# Reshaping a nanobody against a FAS1 domain

The target is a FAS1 domain-containing protein from Sinosporangium, possibly one domain of it: MAGKPVVTAAASSPTLTTFAAAVKRADLTETLNKAKDITVFIPSNEAFSKVPKDKLSQLLGDKQKLTKVLNYHVVEGRKTPDDLKQGTLQTIDGGELITKNENGEITVNDAKVTCGNITTANATVYIIDKVLQPE

The starting binder is a 121-residue nanobody: QVQLVESGGGLVQAGGSLRLSCAASGFTGRPYSMAWYRQAPGKEREWVAAINLRLGYTRYADSVKGRFTISRDNAKNTVYLQMNSLKPEDTAVYYCNVQGPRRRGYENEYWGQGTQVTVSA

Predicted starting complex, target first:
Amino acid sequence: MAGKPVVTAAASSPTLTTFAAAVKRADLTETLNKAKDITVFIPSNEAFSKVPKDKLSQLLGDKQKLTKVLNYHVVEGRKTPDDLKQGTLQTIDGGELITKNENGEITVNDAKVTCGNITTANATVYIIDKVLQPE
Amino acid sequence: QVQLVESGGGLVQAGGSLRLSCAASGFTGRPYSMAWYRQAPGKEREWVAAINLRLGYTRYADSVKGRFTISRDNAKNTVYLQMNSLKPEDTAVYYCNVQGPRRRGYENEYWGQGTQVTVSA
Repeated sequence: MAGKPVVTAAASSPTLTTFAAAVKRADLTETLNKAKDITVFIPSNEAFSKVPKDKLSQLLGDKQKLTKVLNYHVVEGRKTPDDLKQGTLQTIDGGELITKNENGEITVNDAKVTCGNITTANATVYIIDKVLQPE
Repeated sequence: QVQLVESGGGLVQAGGSLRLSCAASGFTGRPYSMAWYRQAPGKEREWVAAINLRLGYTRYADSVKGRFTISRDNAKNTVYLQMNSLKPEDTAVYYCNVQGPRRRGYENEYWGQGTQVTVSA
């Protein structure tokens, strides 16, 4: 992933393809790939499978709602595992994420980070096991 | 206190152009987005265009894509909507919307009073 911008890297990963497709559907691919030094919390394909079918369909069919949800997964700046001990992060959606890091066990709201601190050309990635929902 | 001042509405013939302005003031923090909505008589308010002020990207409803352009003047905290190739179905009251950082128990979404756009056939 290190040599690729974040969405391109996600599209090349077999477990992150739903996220990449959602970004493309929202017309955010170039925006996120060209952003300088962001952190992205990427739900895995398994995380997306936990979303009820009718809710996922509504989300994907509403570009404005999809954009808000995707923006809720993005934070300005590259956040290290130590930065996640702060307890809150402001997303580019304007909403807050609650983070915890206890001995390398990282959560974001009610989602667990399954693989974190992954470097891409323009972003730090944390793979999460649930889709984050804005309040 | 947050204030949104819209201007630039009016009456125009189909095929014509108008430029709307929304000047925002009184924010204690940086807004995250600014947007335009519109409401035609007898219809629900609908989203038209938005600009994300953090990443600088713009978004458009399909009905206006290619005809309308949203832009900003960061020095003046002002957002513009350039409306070209106007159609009678663009007739509506146009509202400016601004979203700031959201916190527990605090509303951070603000609306202007609206400016009328009327497009004659």

The site spans helical residues of the target, including L28, T31, T67 and K68, strand residues such as E76, Q90 and G94, and a loop bearing I92 and D93. Numbering runs sequentially along each chain, without an antibody scheme.

Every structure and binding effect here is computed rather than measured. Each variant is built on the best design so far, the working design, and compared with it. Swaps always refer to the nanobody.

## 1. What do L55M and R102Y do?

Prediction: binding is sharply reduced. L55, in CDR2, rests against the target's T31 and I92, while R102, in CDR3, forms a salt bridge with its D93. The swaps remove leucine's branching and arginine's charge, but no reliable complex emerges to show which matters.

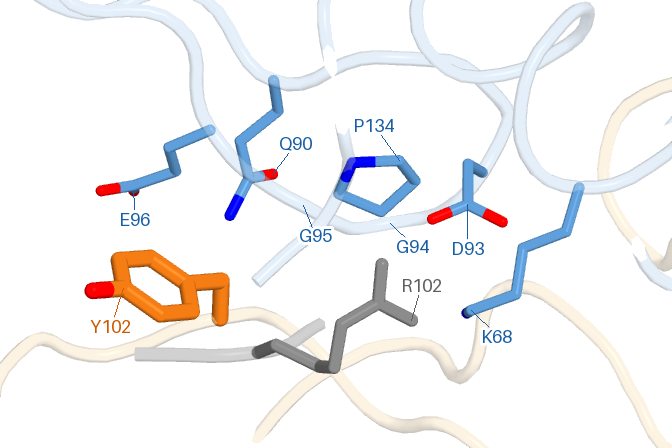
R102Y near the target's K68, D93 and G94, with the old side chain gray, the new one orange and target residues blue. Throughout, dashed lines are the polar contacts of just the one model drawn; a bond that most other predictions lack is treated as absent in the text.

## 2. How do R54T and R59F fare?

Prediction: the pair is deleterious. In CDR2, R54 pairs with the target's E76, and R59 hydrogen-bonds to its T67 and A26 backbone. The new placement is uncertain, but threonine cannot make that salt bridge, nor phenylalanine those hydrogen bonds.

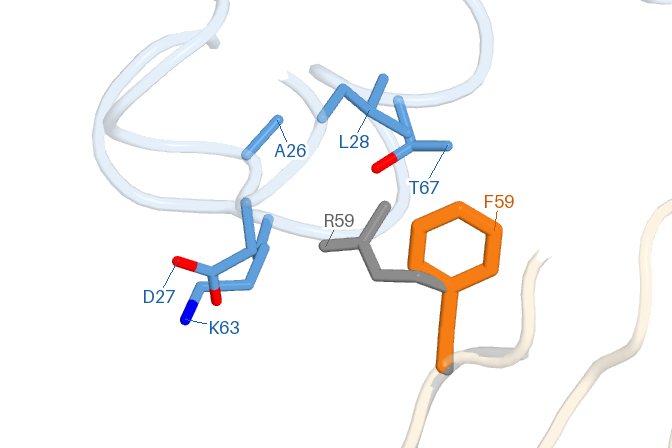
R59F overlaid on the earlier pose, near the target's A26, K63 and T67.

## 3. What happens with Y32M and R102S?

Prediction: binding is reduced, and the model settles on no clear arrangement. Y32, in CDR1, hydrogen-bonds to the target's Q90 and covers T91, I92 and G94. Methionine lacks its hydroxyl, and serine offers much less surface than R102 to the target's D93–G95 stretch.

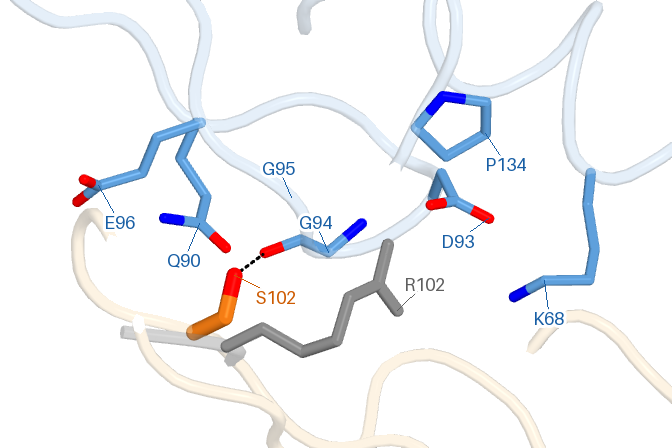
R102S beside the target's D93, G94 and G95.

## 4. What is the effect of Y57P and R102H?

Prediction: the swaps are damaging. Y57, in CDR2, lies against the target's L28, T31 and T67 and hydrogen-bonds to N71. Proline may distort the backbone, and histidine is shorter than arginine and mostly uncharged. With the pose unresolved, both explanations are tentative.

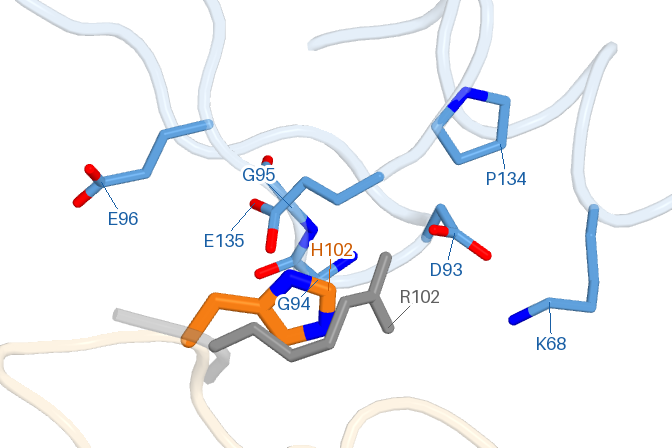
R102H near the target's K68, D93 and G94.

## 5. How does the nanobody take Y32I and R103K?

Prediction: binding is greatly improved, and this becomes the working design. I32 gives up the hydrogen bond to the target's Q90 and sits against D93 and G94. In CDR3, K103 only grazes the target's E96, as arginine did.

Nearby, the nanobody's R30 gains a salt bridge to E76, while its R54 and P101 both reach Q90. A smaller residue at 32 may let these neighbours settle in, though neither swap is tested alone.

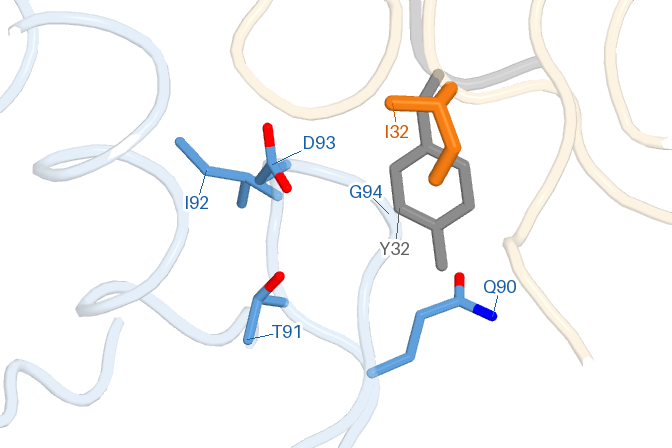
Y32I beside the target's Q90, I92, D93 and G94.

## 6. What comes of Y57K and R102Y?

Prediction: the pair is strongly deleterious. It removes the ring lying on the target's L28 and T31 and the charge that pairs with its D93. The model cannot place the variant dependably, so any replacement contacts are unknown.

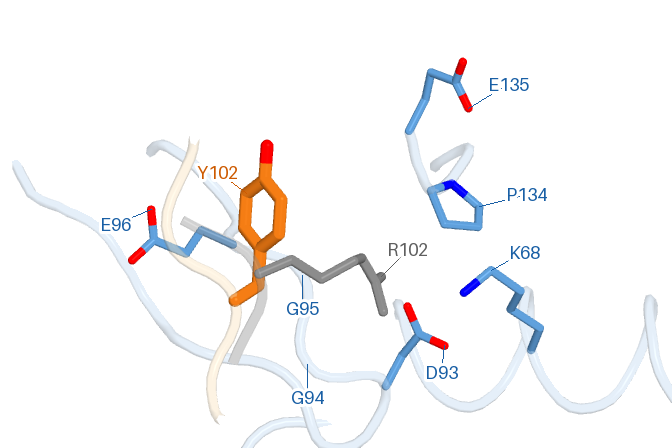
R102Y overlaid on the earlier pose, near the target's K68, D93 and G94.

## 7. What do L55M and R102Y do on this background?

Prediction: binding again falls steeply, with no trustworthy pose. The original residues still meet the target's T31, I92 and D93 in the working design. Having I32 and K103 does not rescue the pair.

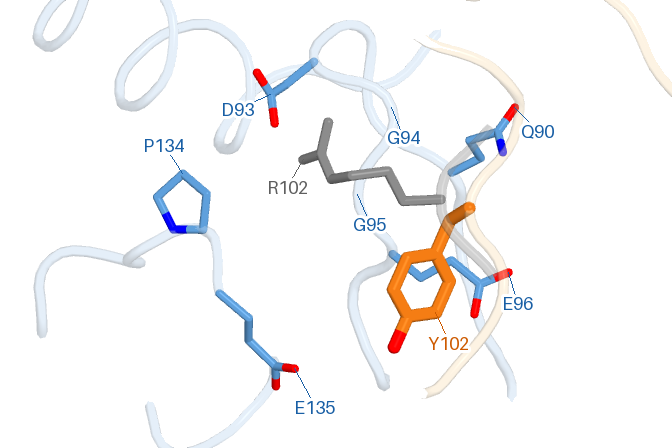
R102Y near the target's D93, G94 and G95.

## 8. How do I32V and Y57K compare with the working design?

Prediction: they are very damaging. Valine trims a carbon from the side chain touching the target's D93 and G94, and lysine replaces the tyrosine bonded to its N71. Both patches could loosen, but the geometry is too uncertain to tell.

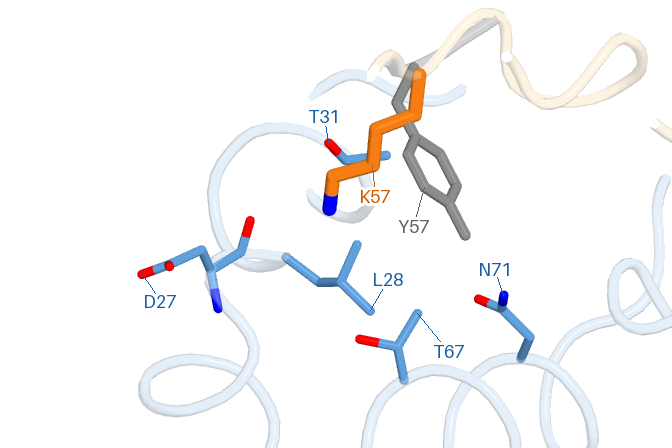
Y57K overlaid on the earlier pose, near the target's L28, T31 and N71.

## 9. What about L55M with Y57K?

Prediction: binding is much reduced, and no convincing complex forms. L55 and Y57 both lean on the target's T31. Making both side chains more flexible might unsettle that shared patch.

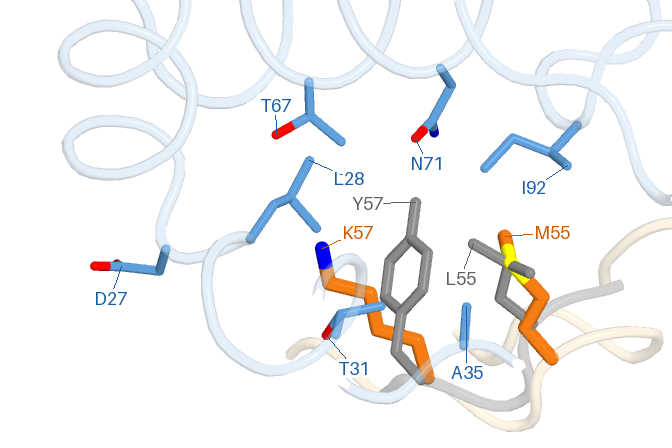
Y57K and L55M overlaid on the earlier pose, around the target's L28, T31 and I92.

## 10. Where do R102Y and E109D lead?

Prediction: the combination is strongly deleterious. Y102 keeps the backbone hydrogen bond to the target's G94 and touches G95, but loses arginine's bonds to D93. CDR3 position 109 makes no lasting contact before or after.

The nanobody's Q99 picks up the D93 backbone, while its P101 leaves Q90. Here tyrosine seems to surrender a salt bridge without adequate compensation.

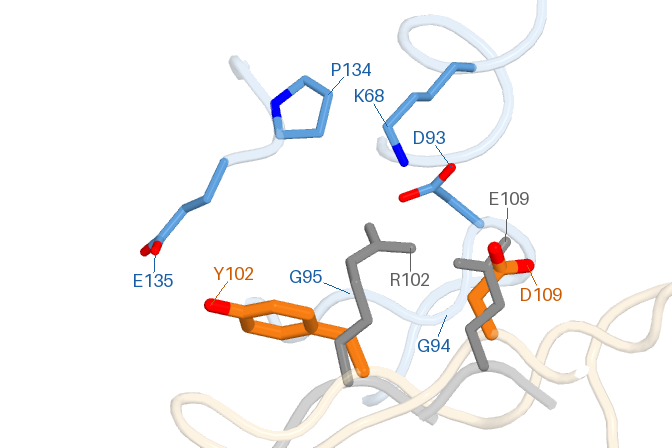
R102Y and E109D, with the target's K68, D93, G94 and G95.

## 11. What changes with R54N and R59Q?

Prediction: binding is reduced. Q59 preserves arginine's hydrogen bonds to the target's A26 and T67. N54 bonds to the I92 backbone but loses E76 and Q90.

The nanobody's R30 also loses E76 and its P101 leaves Q90, although framework Y37 gains a bond to the target's Q64. Losing both salt bridges to E76 is a plausible cause.

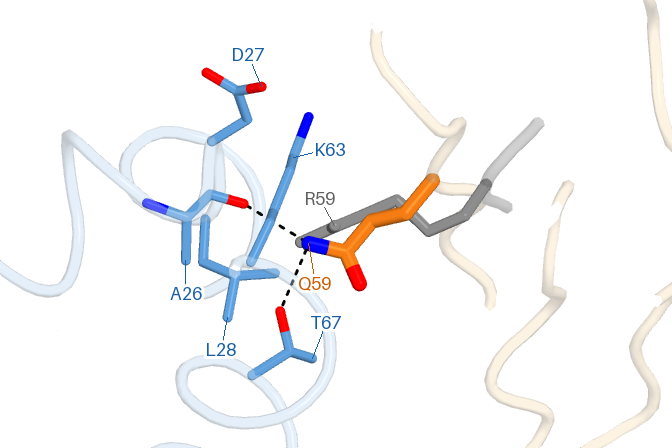
R59Q near the target's A26 and T67.

## 12. What follows from S33E and R102Y?

Prediction: the pair is beneficial, and both swaps join the working design. Y102 now hydrogen-bonds to the target's K68 and D93, lies along D93–G95 and keeps the G94 backbone bond. A neutral ring may suit this mixed-charge patch because it avoids placing arginine's positive charge beside K68.

The nanobody's L55 adds a contact with A35, and its R59 trades hydrogen bonds to A26 and T67 for one to Q64. E33, in CDR1, has no stable target contact, just like serine. Since R102Y lost with other partners, E33 may help indirectly, but the contacts do not show how.

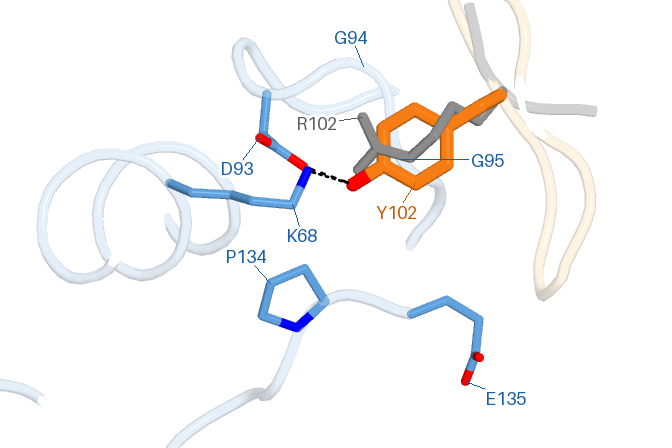
R102Y beside the target's K68, D93, G94 and G95.

## 13. How do L55M and Y57K behave now?

Prediction: binding drops heavily again. L55 spans the target's T31, A35 and I92, while Y57 holds L28, T31 and N71. Replacing both leaves the nanobody without a well-defined position, even with E33 and Y102 present.

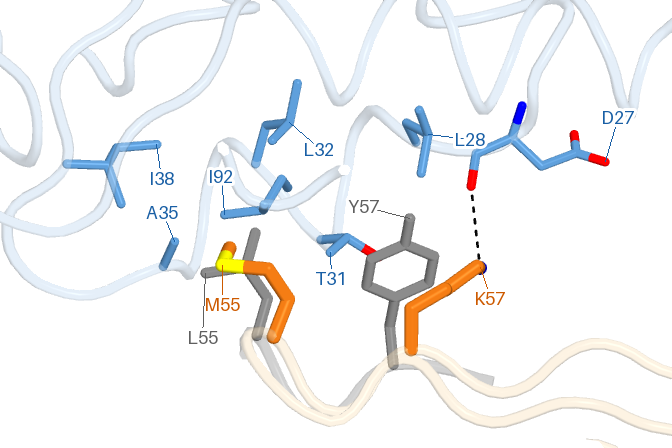
L55M and Y57K near the target's L28, T31, A35 and I92.

## 14. What do R59Q and Y102R bring?

Prediction: they are highly damaging. Q59 exchanges a hydrogen bond to the target's Q64 for one to T67. R102 restores the D93 salt bridge but loses the bond to K68. This fits a preference for tyrosine alongside E33, although Q59 may share the cost.

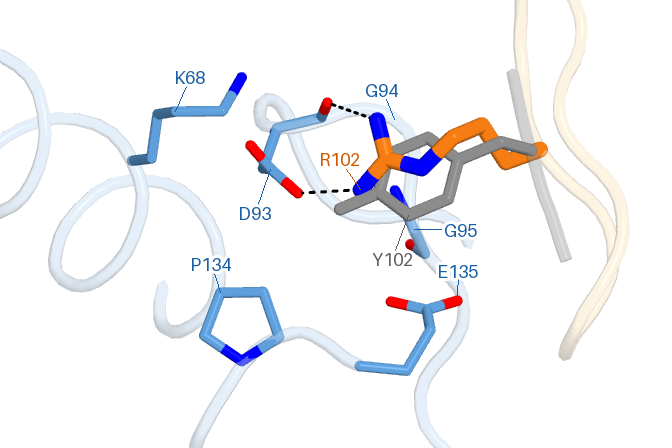
Y102R near the target's K68, D93 and G94.

## 15. How do Y57N and R104I turn out?

Prediction: binding is greatly reduced, and the pose is uncertain. Asparagine has less reach toward the target's L28 and T31 than tyrosine. In CDR3, isoleucine removes a positive side chain that touched the target's E135. Either could contribute.

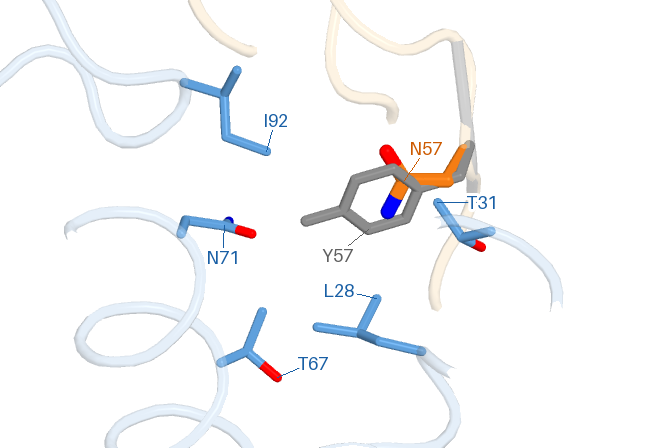
Y57N overlaid on the earlier pose, near the target's L28, T31 and N71.

## 16. What is the result of G29F and Y57K?

Prediction: the pair is advantageous and is carried forward. K57 leaves the target's T31 and N71, lies against D27 and L28, and hydrogen-bonds to the D27 backbone. Lysine's long carbon chain and polar tip suit that surface.

Neither glycine nor phenylalanine at CDR1 position 29 makes a persistent contact. Every earlier Y57K variant lost, so F29 may help by shaping its loop, but the contacts leave this unexplained.

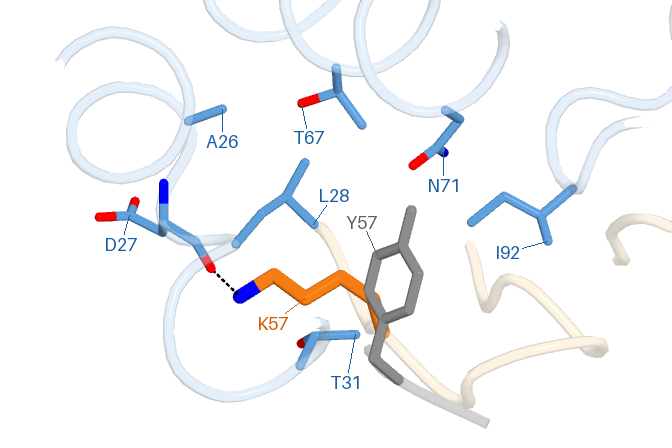
Y57K beside the target's D27, L28, T31 and N71.

## 17. What happens with R54K and L55D?

Prediction: the swaps are severely deleterious. The nanobody adopts a different pose, with neither residue holding onto the target. Lysine keeps the charge but may not bridge the target's E76 and Q90 as arginine does. Aspartate is a poor chemical match for the largely nonpolar T31, A35 and I92 patch.

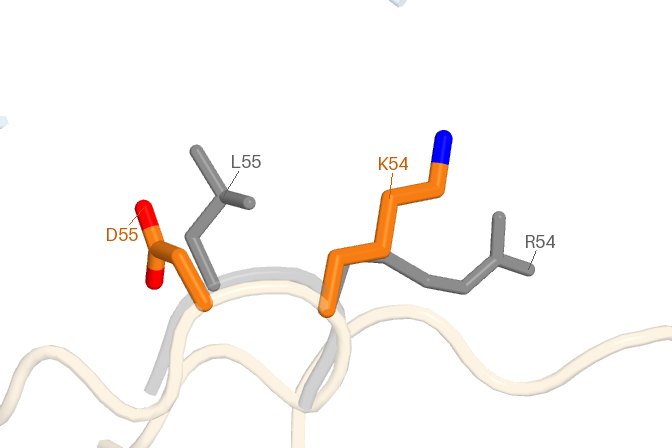
L55D and R54K, with the old binder overlaid on the new pose and no target residue close enough to draw.

## 18. And L55D with R59Q?

Prediction: binding is far weaker, with no credible placement. Aspartate again puts a charge where leucine met the target's I92 patch, and glutamine shortens the side chain reaching its Q64. Both L55D variants lose heavily, which suggests the charge is unwelcome, though it is never tested alone.

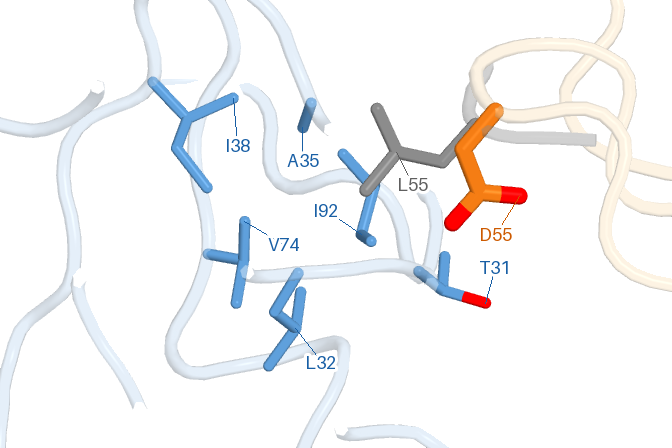
L55D overlaid on the earlier pose, near the target's T31, A35 and I92.

## The best design

Variant 16 is the overall best, carrying G29F, Y32I, S33E, Y57K, R102Y and R103K. Its interface is confidently modelled, and its predicted binding is far better than the starting nanobody's.

Its sequence is: QVQLVESGGGLVQAGGSLRLSCAASGFTFRPIEMAWYRQAPGKEREWVAAINLRLGKTRYADSVKGRFTISRDNAKNTVYLQMNSLKPEDTAVYYCNVQGPYKRGYENEYWGQGTQVTVSA

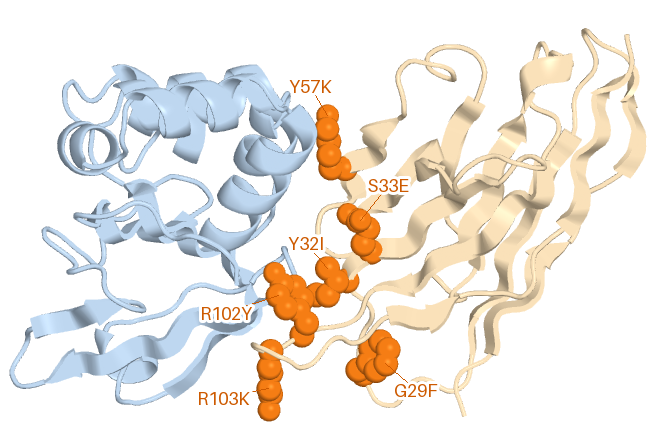
The final complex, with the target pale blue, the binder pale orange and side chains that differ from the start as orange spheres.

## What this target wants

The predictions favor a binder that surrounds the target's I92–G95 stretch. The nanobody's compact, nonpolar I32 meets D93 and G94, N52 bonds to the I92 backbone, and branched L55 covers T31, A35 and I92. Position 102 supplies a backbone bond to G94 and, as tyrosine in the company of E33, engages both K68 and D93.

Around that core, the models favor arginines at 30 and 54 for the target's E76, with R54 and P101 also meeting Q90. On the helical side, R59 and framework W47 hold the target's Q64. Position 57 takes a side chain long enough to lie on L28: tyrosine, or lysine when paired with F29.

The predictions argue against aspartate or methionine at 55, proline or asparagine at 57, serine or histidine at 102, and replacing R54 or R59. All these swaps come in pairs, so individual blame is uncertain. Context matters for the retained swaps too: Y102 and K57 each improve predicted binding only alongside a CDR1 swap that makes no steady contact with the target.